# Nanobody design against a carrier domain-containing protein from Eubacteriales

Target, a carrier domain-containing protein: MEKEQIVTKLTEVIHDVLPELDEVDMHANMVNEYGVNSVSLIRLLVAAESKFDISFTDYELALSDYDSFSDIAAVIAEKLA

Starting nanobody, numbered sequentially along the chain rather than by an antibody scheme: QVQLVESGGGLVQAGGSLRLSCGASGTDLSVSYMGWYRQASGKQRELVASIANKRLIKYADSVKGRFTISRDNAKNTVYLQMNSLKPEDTAVYYCKALLLEYPAIDDYWGQGTQVTVSS

Structures and outcomes alike were computed by a model, not measured, so whether any of these nanobodies really binds is unknown.

## 1. A104G

The first mutant changed one CDR3 residue of the starting nanobody, A104, which only grazed target V7. With glycine there, the modelled interface improved, and A104G was carried forward as the running best. G104 formed a backbone-to-backbone hydrogen bond with target E4, and the neighboring P103 gained backbone bonds with I6 and V7. L100 lost its backbone bond to H27. Having no side chain, glycine probably let the loop's backbone come closer to the target's.

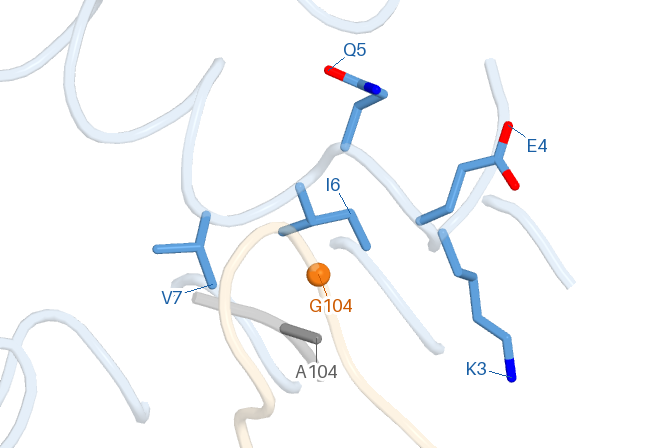
Close-up of A104G beside target residues K3, E4, Q5, I6 and V7, with the old side chain in gray, the new one in orange and the target in blue. Throughout, dashed lines are the polar contacts of just the one model drawn; the text goes by what most predictions agree on, which may be fewer bonds.

## 2. S32W, L100I and G104L

This mutant combined three mutations. In CDR1, S32 had hydrogen-bonded to target D71. In CDR3, L100 had lain against V7, M26, H27 and S70, while G104 held its backbone bond with E4. The modelled interface deteriorated badly, and the running best stayed as it was. The model could not settle on a reliable placement, so there are no new contacts to read. Tryptophan and leucine are much bulkier than the serine and glycine they replaced, which may have caused crowding, but the three effects cannot be separated.

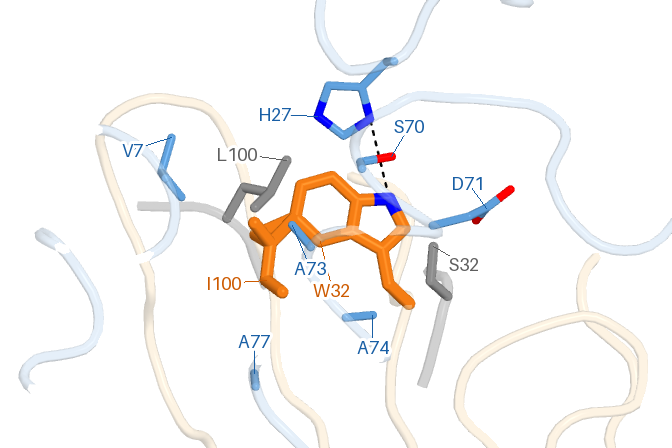
Close-up of S32W and L100I near target residues V7, H27, S70, D71, A73, A74 and A77.

## 3. L56M

L56, in CDR2 of the nanobody, had rested against target Y59 and E60. Replaced by methionine, another hydrophobic residue of similar size, it gave a mutant predicted to bind more weakly than the running best, which was kept. Again the placement was too uncertain for its contacts to be trusted. Nothing in the contacts explains the drop, and the chemistry of so mild a swap offers no obvious reason.

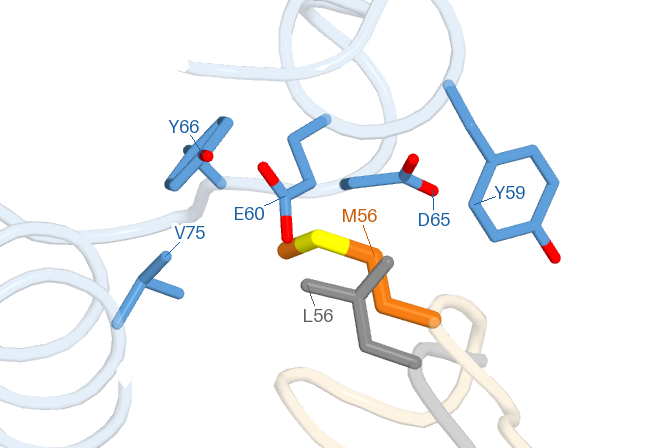
Close-up of L56M by target residues Y59, E60, D65, Y66 and V75.

## 4. A52V and K54R

Both mutations fell in CDR2. A52 had made no lasting contact with the target. K54 had formed a salt bridge with D67, and its side chain had hydrogen-bonded to the backbone of S64. The double mutant was predicted to bind more tightly and became the running best.

V52 now lay against D71, A74 and V75, while R54 kept both of the lysine's interactions. Nearby, S50 gained a hydrogen bond to E78 and N53 one to D71, though L100 lost its contact with H27. Valine's larger hydrophobic side chain probably covered A74 and V75 better than alanine could, but the two mutations were never tested apart.

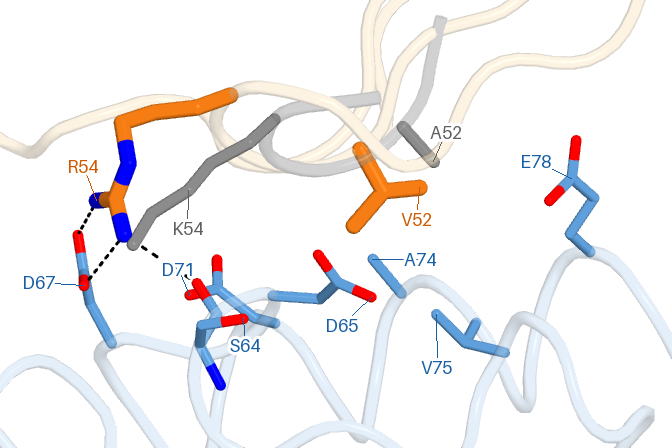
Close-up of A52V and K54R with target residues S64, D65, D67, D71, A74, V75 and E78.

## 5. L29D, N53G and L56M

L56M returned here, now alongside V52 and R54 and with two further mutations. L29, in CDR1, had sat against target H27. N53, in CDR2, had hydrogen-bonded to D71 and, through its side chain, to the backbone of D65. L56 had touched Y59, D65 and Y66.

The modelled interface improved, and all three mutations were carried forward. D29 still lay against H27, G53 kept only a slight touch on D71, and M56 reached D65, Y66 and V75. S30 gained a hydrogen bond to H27, and L100 regained its contact there. An acidic residue beside a histidine is a plausible pairing, but the gain belongs to the trio. L56M had done poorly alone in an earlier background, so its effect seems to depend on its surroundings.

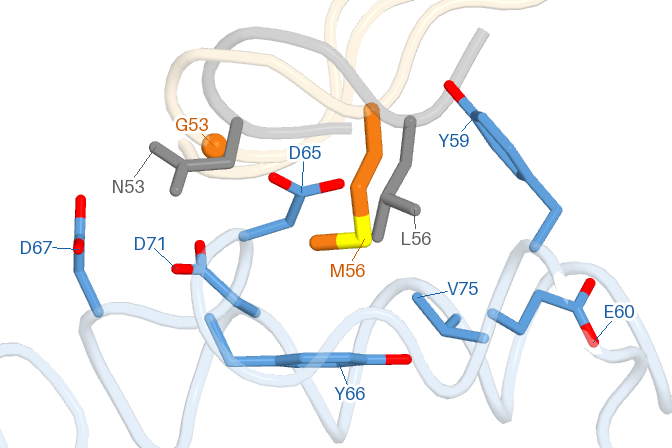
Close-up of N53G and L56M around target residues Y59, E60, D65, Y66, D67, D71 and V75.

## 6. S32T and Y102N

In the running best, S32 hydrogen-bonded to target D71, and Y102, in CDR3, brushed V7 and T8. With both mutated, the nanobody was predicted to bind far more weakly, and the running best was unchanged. T32 had turned to S70 and no longer bonded to D71, while N102 sat against V7. K96 gained a salt bridge with E78, but S30 and L100 both lost their contacts with H27. Losing the D71 bond may have contributed, though this pair alone cannot say which mutation mattered.

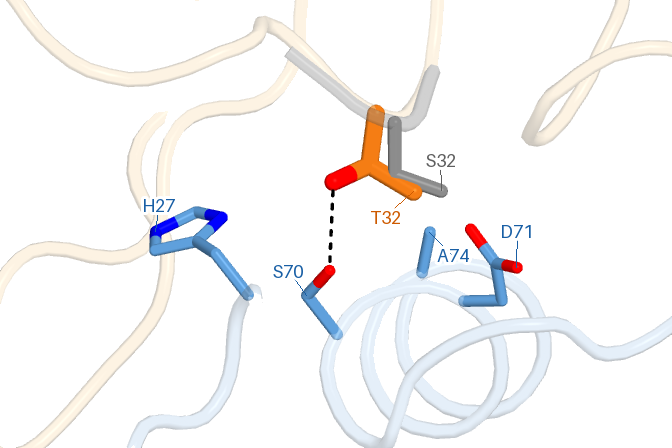
Close-up of S32T near target residues H27, S70, D71 and A74.

## 7. D29N, G53I and G104Y

This mutant altered all three CDRs. D29 had lain against target H27, G53 had lightly touched D71, and G104 had held its backbone bond with E4. The modelled interface deteriorated, so none of the mutations was kept.

I53 made many new contacts, with D65, Y66, D71 and V75, and N29 stayed against H27. Y104, however, lost the bond to E4 and merely skimmed E4 and V7, while S30 lost its bond to H27 and Y33 its contact with E78. The bulky tyrosine probably kept the CDR3 backbone from pairing as closely as glycine had. The share of each mutation is unknown, but added contact at position 53 did not rescue the design.

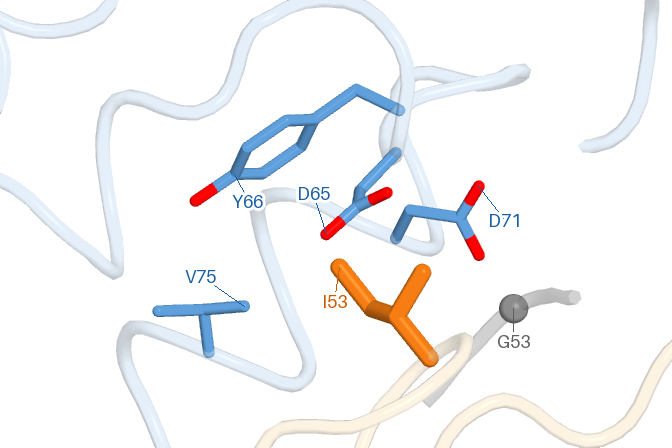
Close-up of G53I facing target residues D65, Y66, D71 and V75.

## 8. G53T

Here G53, with its faint touch on target D71, was changed by itself. The threonine mutant was predicted to bind far more weakly, and glycine stayed in the running best. T53 did lie against D71, and S32 gained contact with the same residue. Elsewhere, S30 lost its bond to H27, L100 its contact with H27, and V52 its contact with A74. The extra bulk may have shifted the neighboring loops, costing more than the local contact returned.

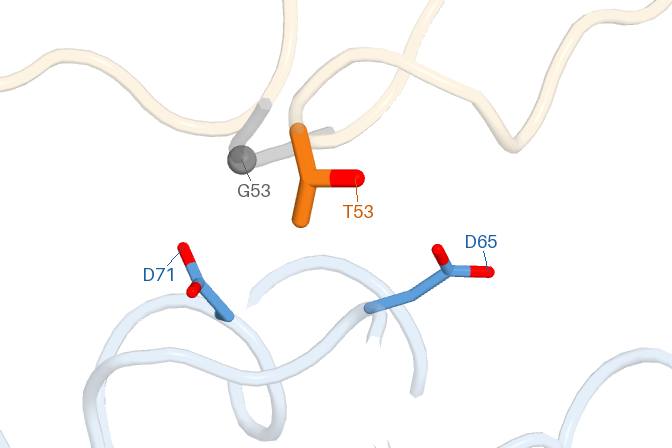
Close-up of G53T against target residues D65 and D71.

## 9. S32T

This mutant carried S32T without Y102N. The serine's hydrogen bond to target D71 was again the contact at stake. The modelled interface deteriorated sharply, and S32 was retained. T32 once more sat against S70 instead of bonding to D71, and the contacts of S30 and L100 with H27 disappeared. S32T was therefore enough to cause a large predicted loss without help from Y102N. Threonine can also hydrogen-bond, so the likelier problem is its extra methyl group, which may not fit here.

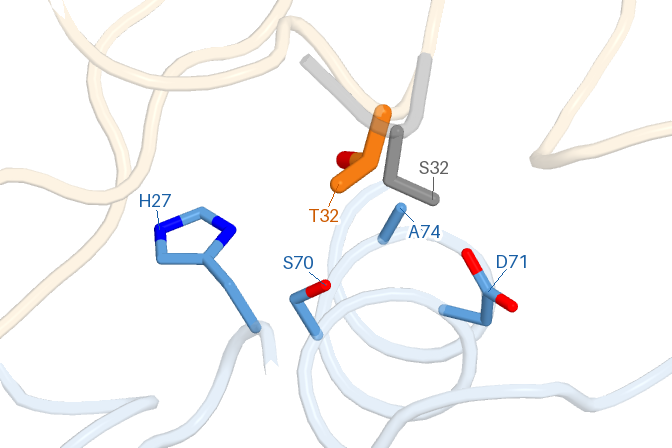
Close-up of S32T alone, with target residues H27, S70, D71 and A74.

## 10. L100R, Y102N and I105F

Three CDR3 residues changed together. L100 had covered target V7, M26, H27 and S70, and Y102 had brushed V7 and T8. I105 had lain against I6 and A73 and shared a backbone-to-backbone hydrogen bond with K3. The result was predicted to bind far more weakly, leaving the running best in place. No dependable placement emerged, so the new contacts are unknown. Arginine would put a charge where leucine had met the hydrophobic V7 and M26, a likely mismatch, though the other two mutations may have contributed.

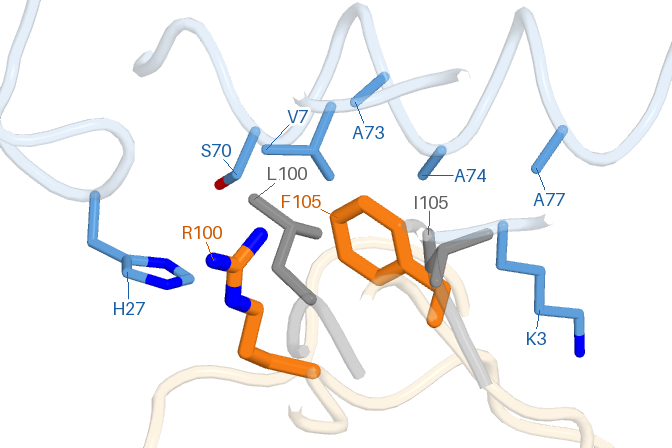
Close-up of L100R and I105F among target residues K3, V7, H27, S70, A73, A74 and A77.

## 11. L100V and E101T

L100 was next paired with its neighbor E101, which had made no lasting contact with the target. Their replacement by valine and threonine brought a large deterioration in the modelled interface, and neither was kept. V100 held on to H27 but lost V7, M26 and S70, and T101 was as detached as E101 had been. New salt bridges, K58 with E60 and K96 with E78, did not compensate. Valine is shorter than leucine and probably could not reach the same hydrophobic surface.

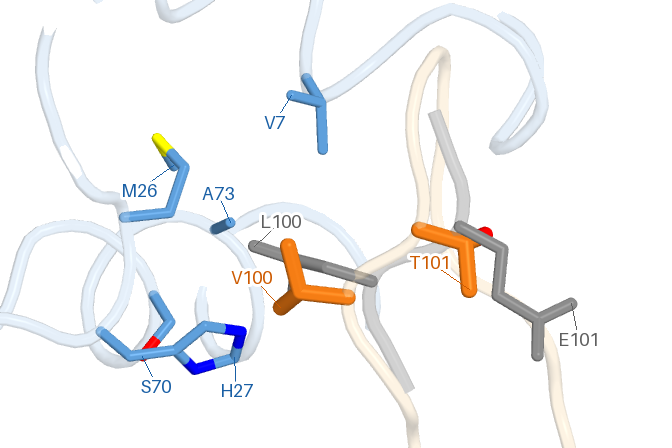
Close-up of L100V and E101T by target residues V7, M26, H27, S70 and A73.

## 12. L100V and Y102N

L100V appeared again, this time with Y102N. The original leucine covered target V7, M26, H27 and S70; the tyrosine grazed V7 and T8. This mutant, too, was predicted to bind much more weakly, and the running best stood. V100 made a backbone hydrogen bond to H27 and touched S70 and A73, but again missed V7 and M26. N102 barely met V7. S32 gained bonds to S70 and to the backbone of D71, yet these did not offset the loss. The shorter valine is again a likely factor, with Y102N's part unresolved.

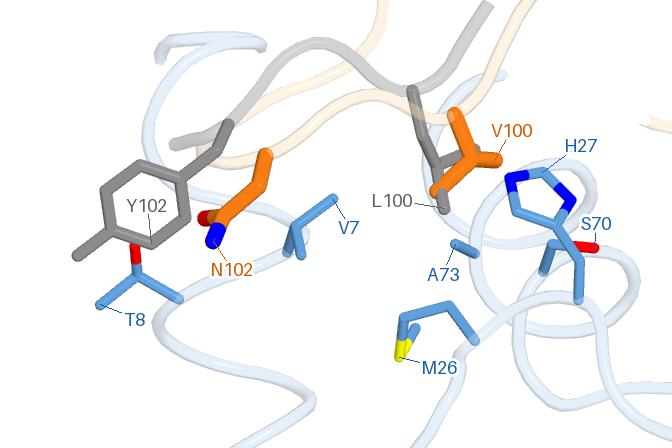
Close-up of L100V and Y102N near target residues V7, T8, M26, H27, S70 and A73.

## 13. I57G

I57, in CDR2, had made a backbone hydrogen bond to target Y59. Glycine removed its side chain, and the modelled interface deteriorated, so isoleucine was kept. The bond to Y59 survived, and S32 even gained bonds to S70 and the backbone of D71. The contacts therefore do not account for the loss. One possibility is that glycine made the loop more flexible and less well held in its binding shape.

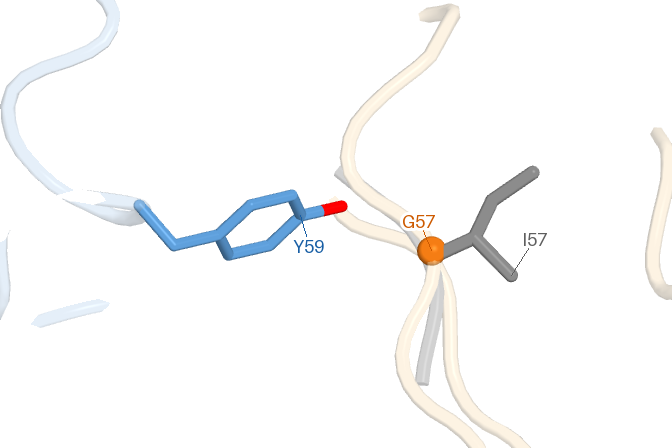
Close-up of I57G and target residue Y59.

## 14. Y33Q, G53R and R54Y

Y33, in CDR1, had lain against target E78. In CDR2, G53 had lightly touched D71, and R54 had formed a salt bridge with D67. After all three were mutated, the nanobody was predicted to bind far more weakly and was set aside.

R53 formed salt bridges with both D67 and D71, and Y54 hydrogen-bonded to D67, but Q33 only skimmed A74 and E78. S30 lost its bond to H27, R55 its contact with D65, and I57 its backbone bond to Y59. Moving the positive charge from position 54 to 53 may have disturbed the rest of the loop, although the three mutations cannot be untangled.

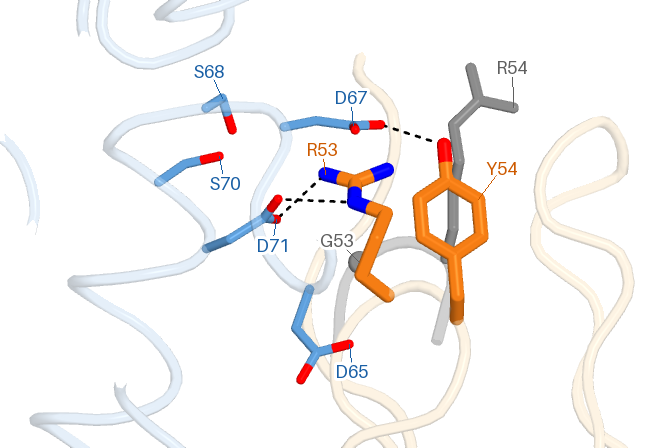
Close-up of G53R and R54Y with target residues D65, D67, S68, S70 and D71.

## 15. R55H and P103S

R55, in CDR2, had formed a salt bridge with target D65. P103, in CDR3, had shared backbone-to-backbone hydrogen bonds with I6, V7 and T8. The double mutant's modelled interface was far worse, and the running best was retained. H55 made only a backbone bond to Y59, and S103 just grazed E4. New S32 bonds to S70 and D71 did not make up for this. Histidine is often uncharged, so it was probably a poor stand-in for arginine opposite D65, but P103S may also have done harm.

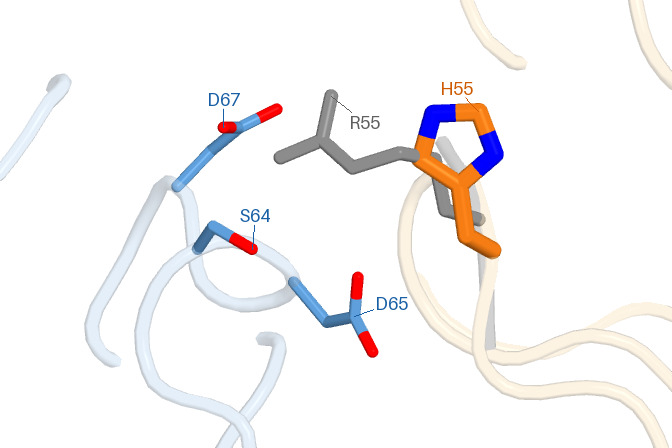
Close-up of R55H by target residues S64, D65 and D67.

## 16. L98E

L98, in CDR3, had lightly touched target K3, A74 and A77. Swapping it for glutamate produced a mutant predicted to bind far more weakly, so leucine remained. E98 did form a salt bridge with K3, but it also lay close to E78, which carries the same negative charge. S30 lost its bond to H27, and R55 its contact with D65. Repulsion from E78, together with a charge placed near two alanines, probably outweighed the new salt bridge.

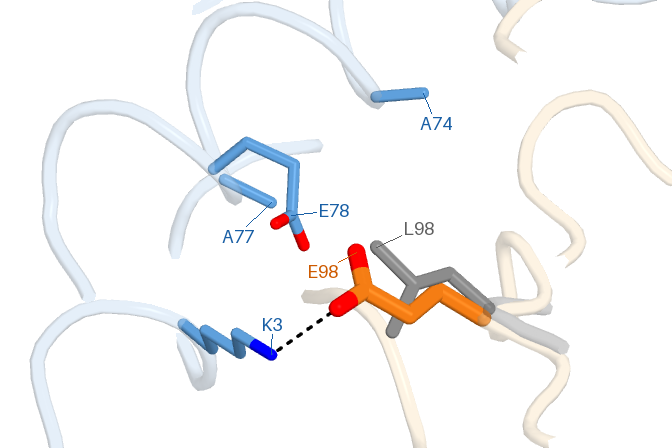
Close-up of L98E among target residues K3, A74, A77 and E78.

## 17. P103T

P103 was now mutated alone, with its backbone bonds to target I6, V7 and T8 as the contacts to watch. The modelled interface was essentially unchanged, and the running best kept its proline. T103 preserved all three backbone bonds and added one from its side chain to the backbone of E4, while K58 gained a salt bridge with E60. Since the main contacts here run through the backbone, this change of side chain probably mattered little.

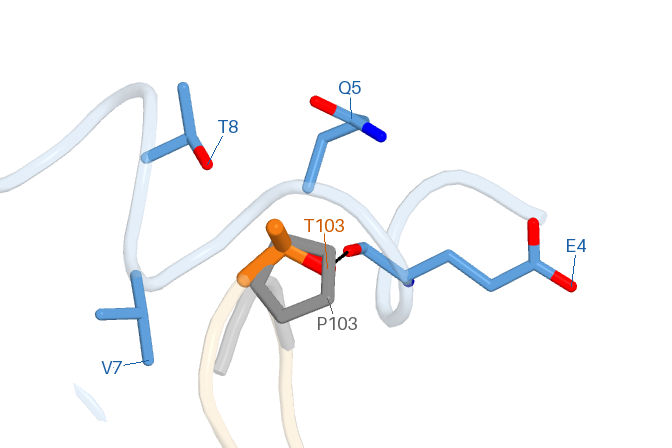
Close-up of P103T beside target residues E4, Q5, V7 and T8.

## 18. S32T and P103I

S32T came back with a different partner. S32 had bonded to target D71, and P103 had paired through its backbone with I6, V7 and T8. Together the mutations led to a large predicted loss of binding, and neither was adopted. T32 lay against S70 and A74, and I103 kept its backbone bonds with V7 and T8 but not I6. D29, S30 and L100 all lost their contacts with H27. S32T alone had already caused a large loss, so it probably accounts for much of this one; the effect of P103I remains unclear.

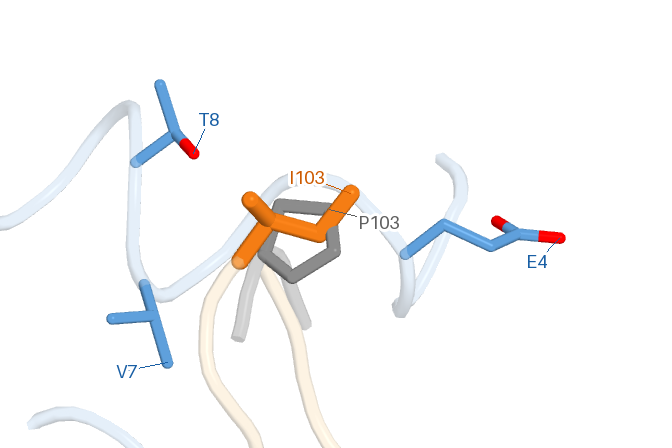
Close-up of P103I facing target residues E4, V7 and T8.

## The best design

The overall best was the fifth mutant, which carried L29D, A52V, N53G, K54R, L56M and A104G. It was predicted to bind far more tightly than the starting nanobody.

Final nanobody: QVQLVESGGGLVQAGGSLRLSCGASGTDDSVSYMGWYRQASGKQRELVASIVGRRMIKYADSVKGRFTISRDNAKNTVYLQMNSLKPEDTAVYYCKALLLEYPGIDDYWGQGTQVTVSS

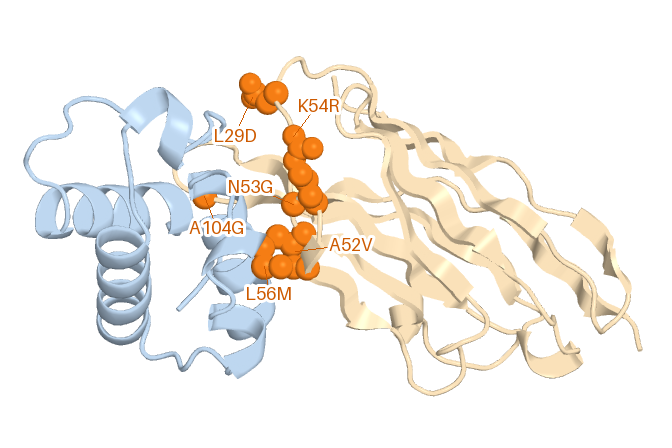
The whole final complex, with the target in pale blue, the nanobody in pale orange and the side chains that differ from the start as orange spheres.

## What this target wants from a binder

The predictions favored a snug hydrophobic core ringed by well-placed polar and charged groups. In CDR3, L100 suited the surface formed by V7, M26, H27 and S70; isoleucine, valine and arginine all accompanied large losses, though always alongside other mutations. L98 was best left uncharged, at least not acidic, near E78. G104 was favored for its backbone pairing with E4, while position 103 accepted proline or threonine about equally.

In CDR1, S32 was the clearest requirement: threonine alone was heavily penalized. In CDR2, the predictions favored arginines at 54 and 55, facing D67 and D65, and a hydrophobic residue at 52 near A74, though none of these was tested in isolation. I57 was preferred to glycine. Position 53 favored glycine in the final background, where threonine alone did badly. D29 and M56 came in only as part of a successful group, so their own value is uncertain.

The broader lesson is to avoid judging a mutation by its new contacts alone. Several mutants gained salt bridges or hydrogen bonds and were still predicted to bind more weakly, often as the contacts with H27 were lost.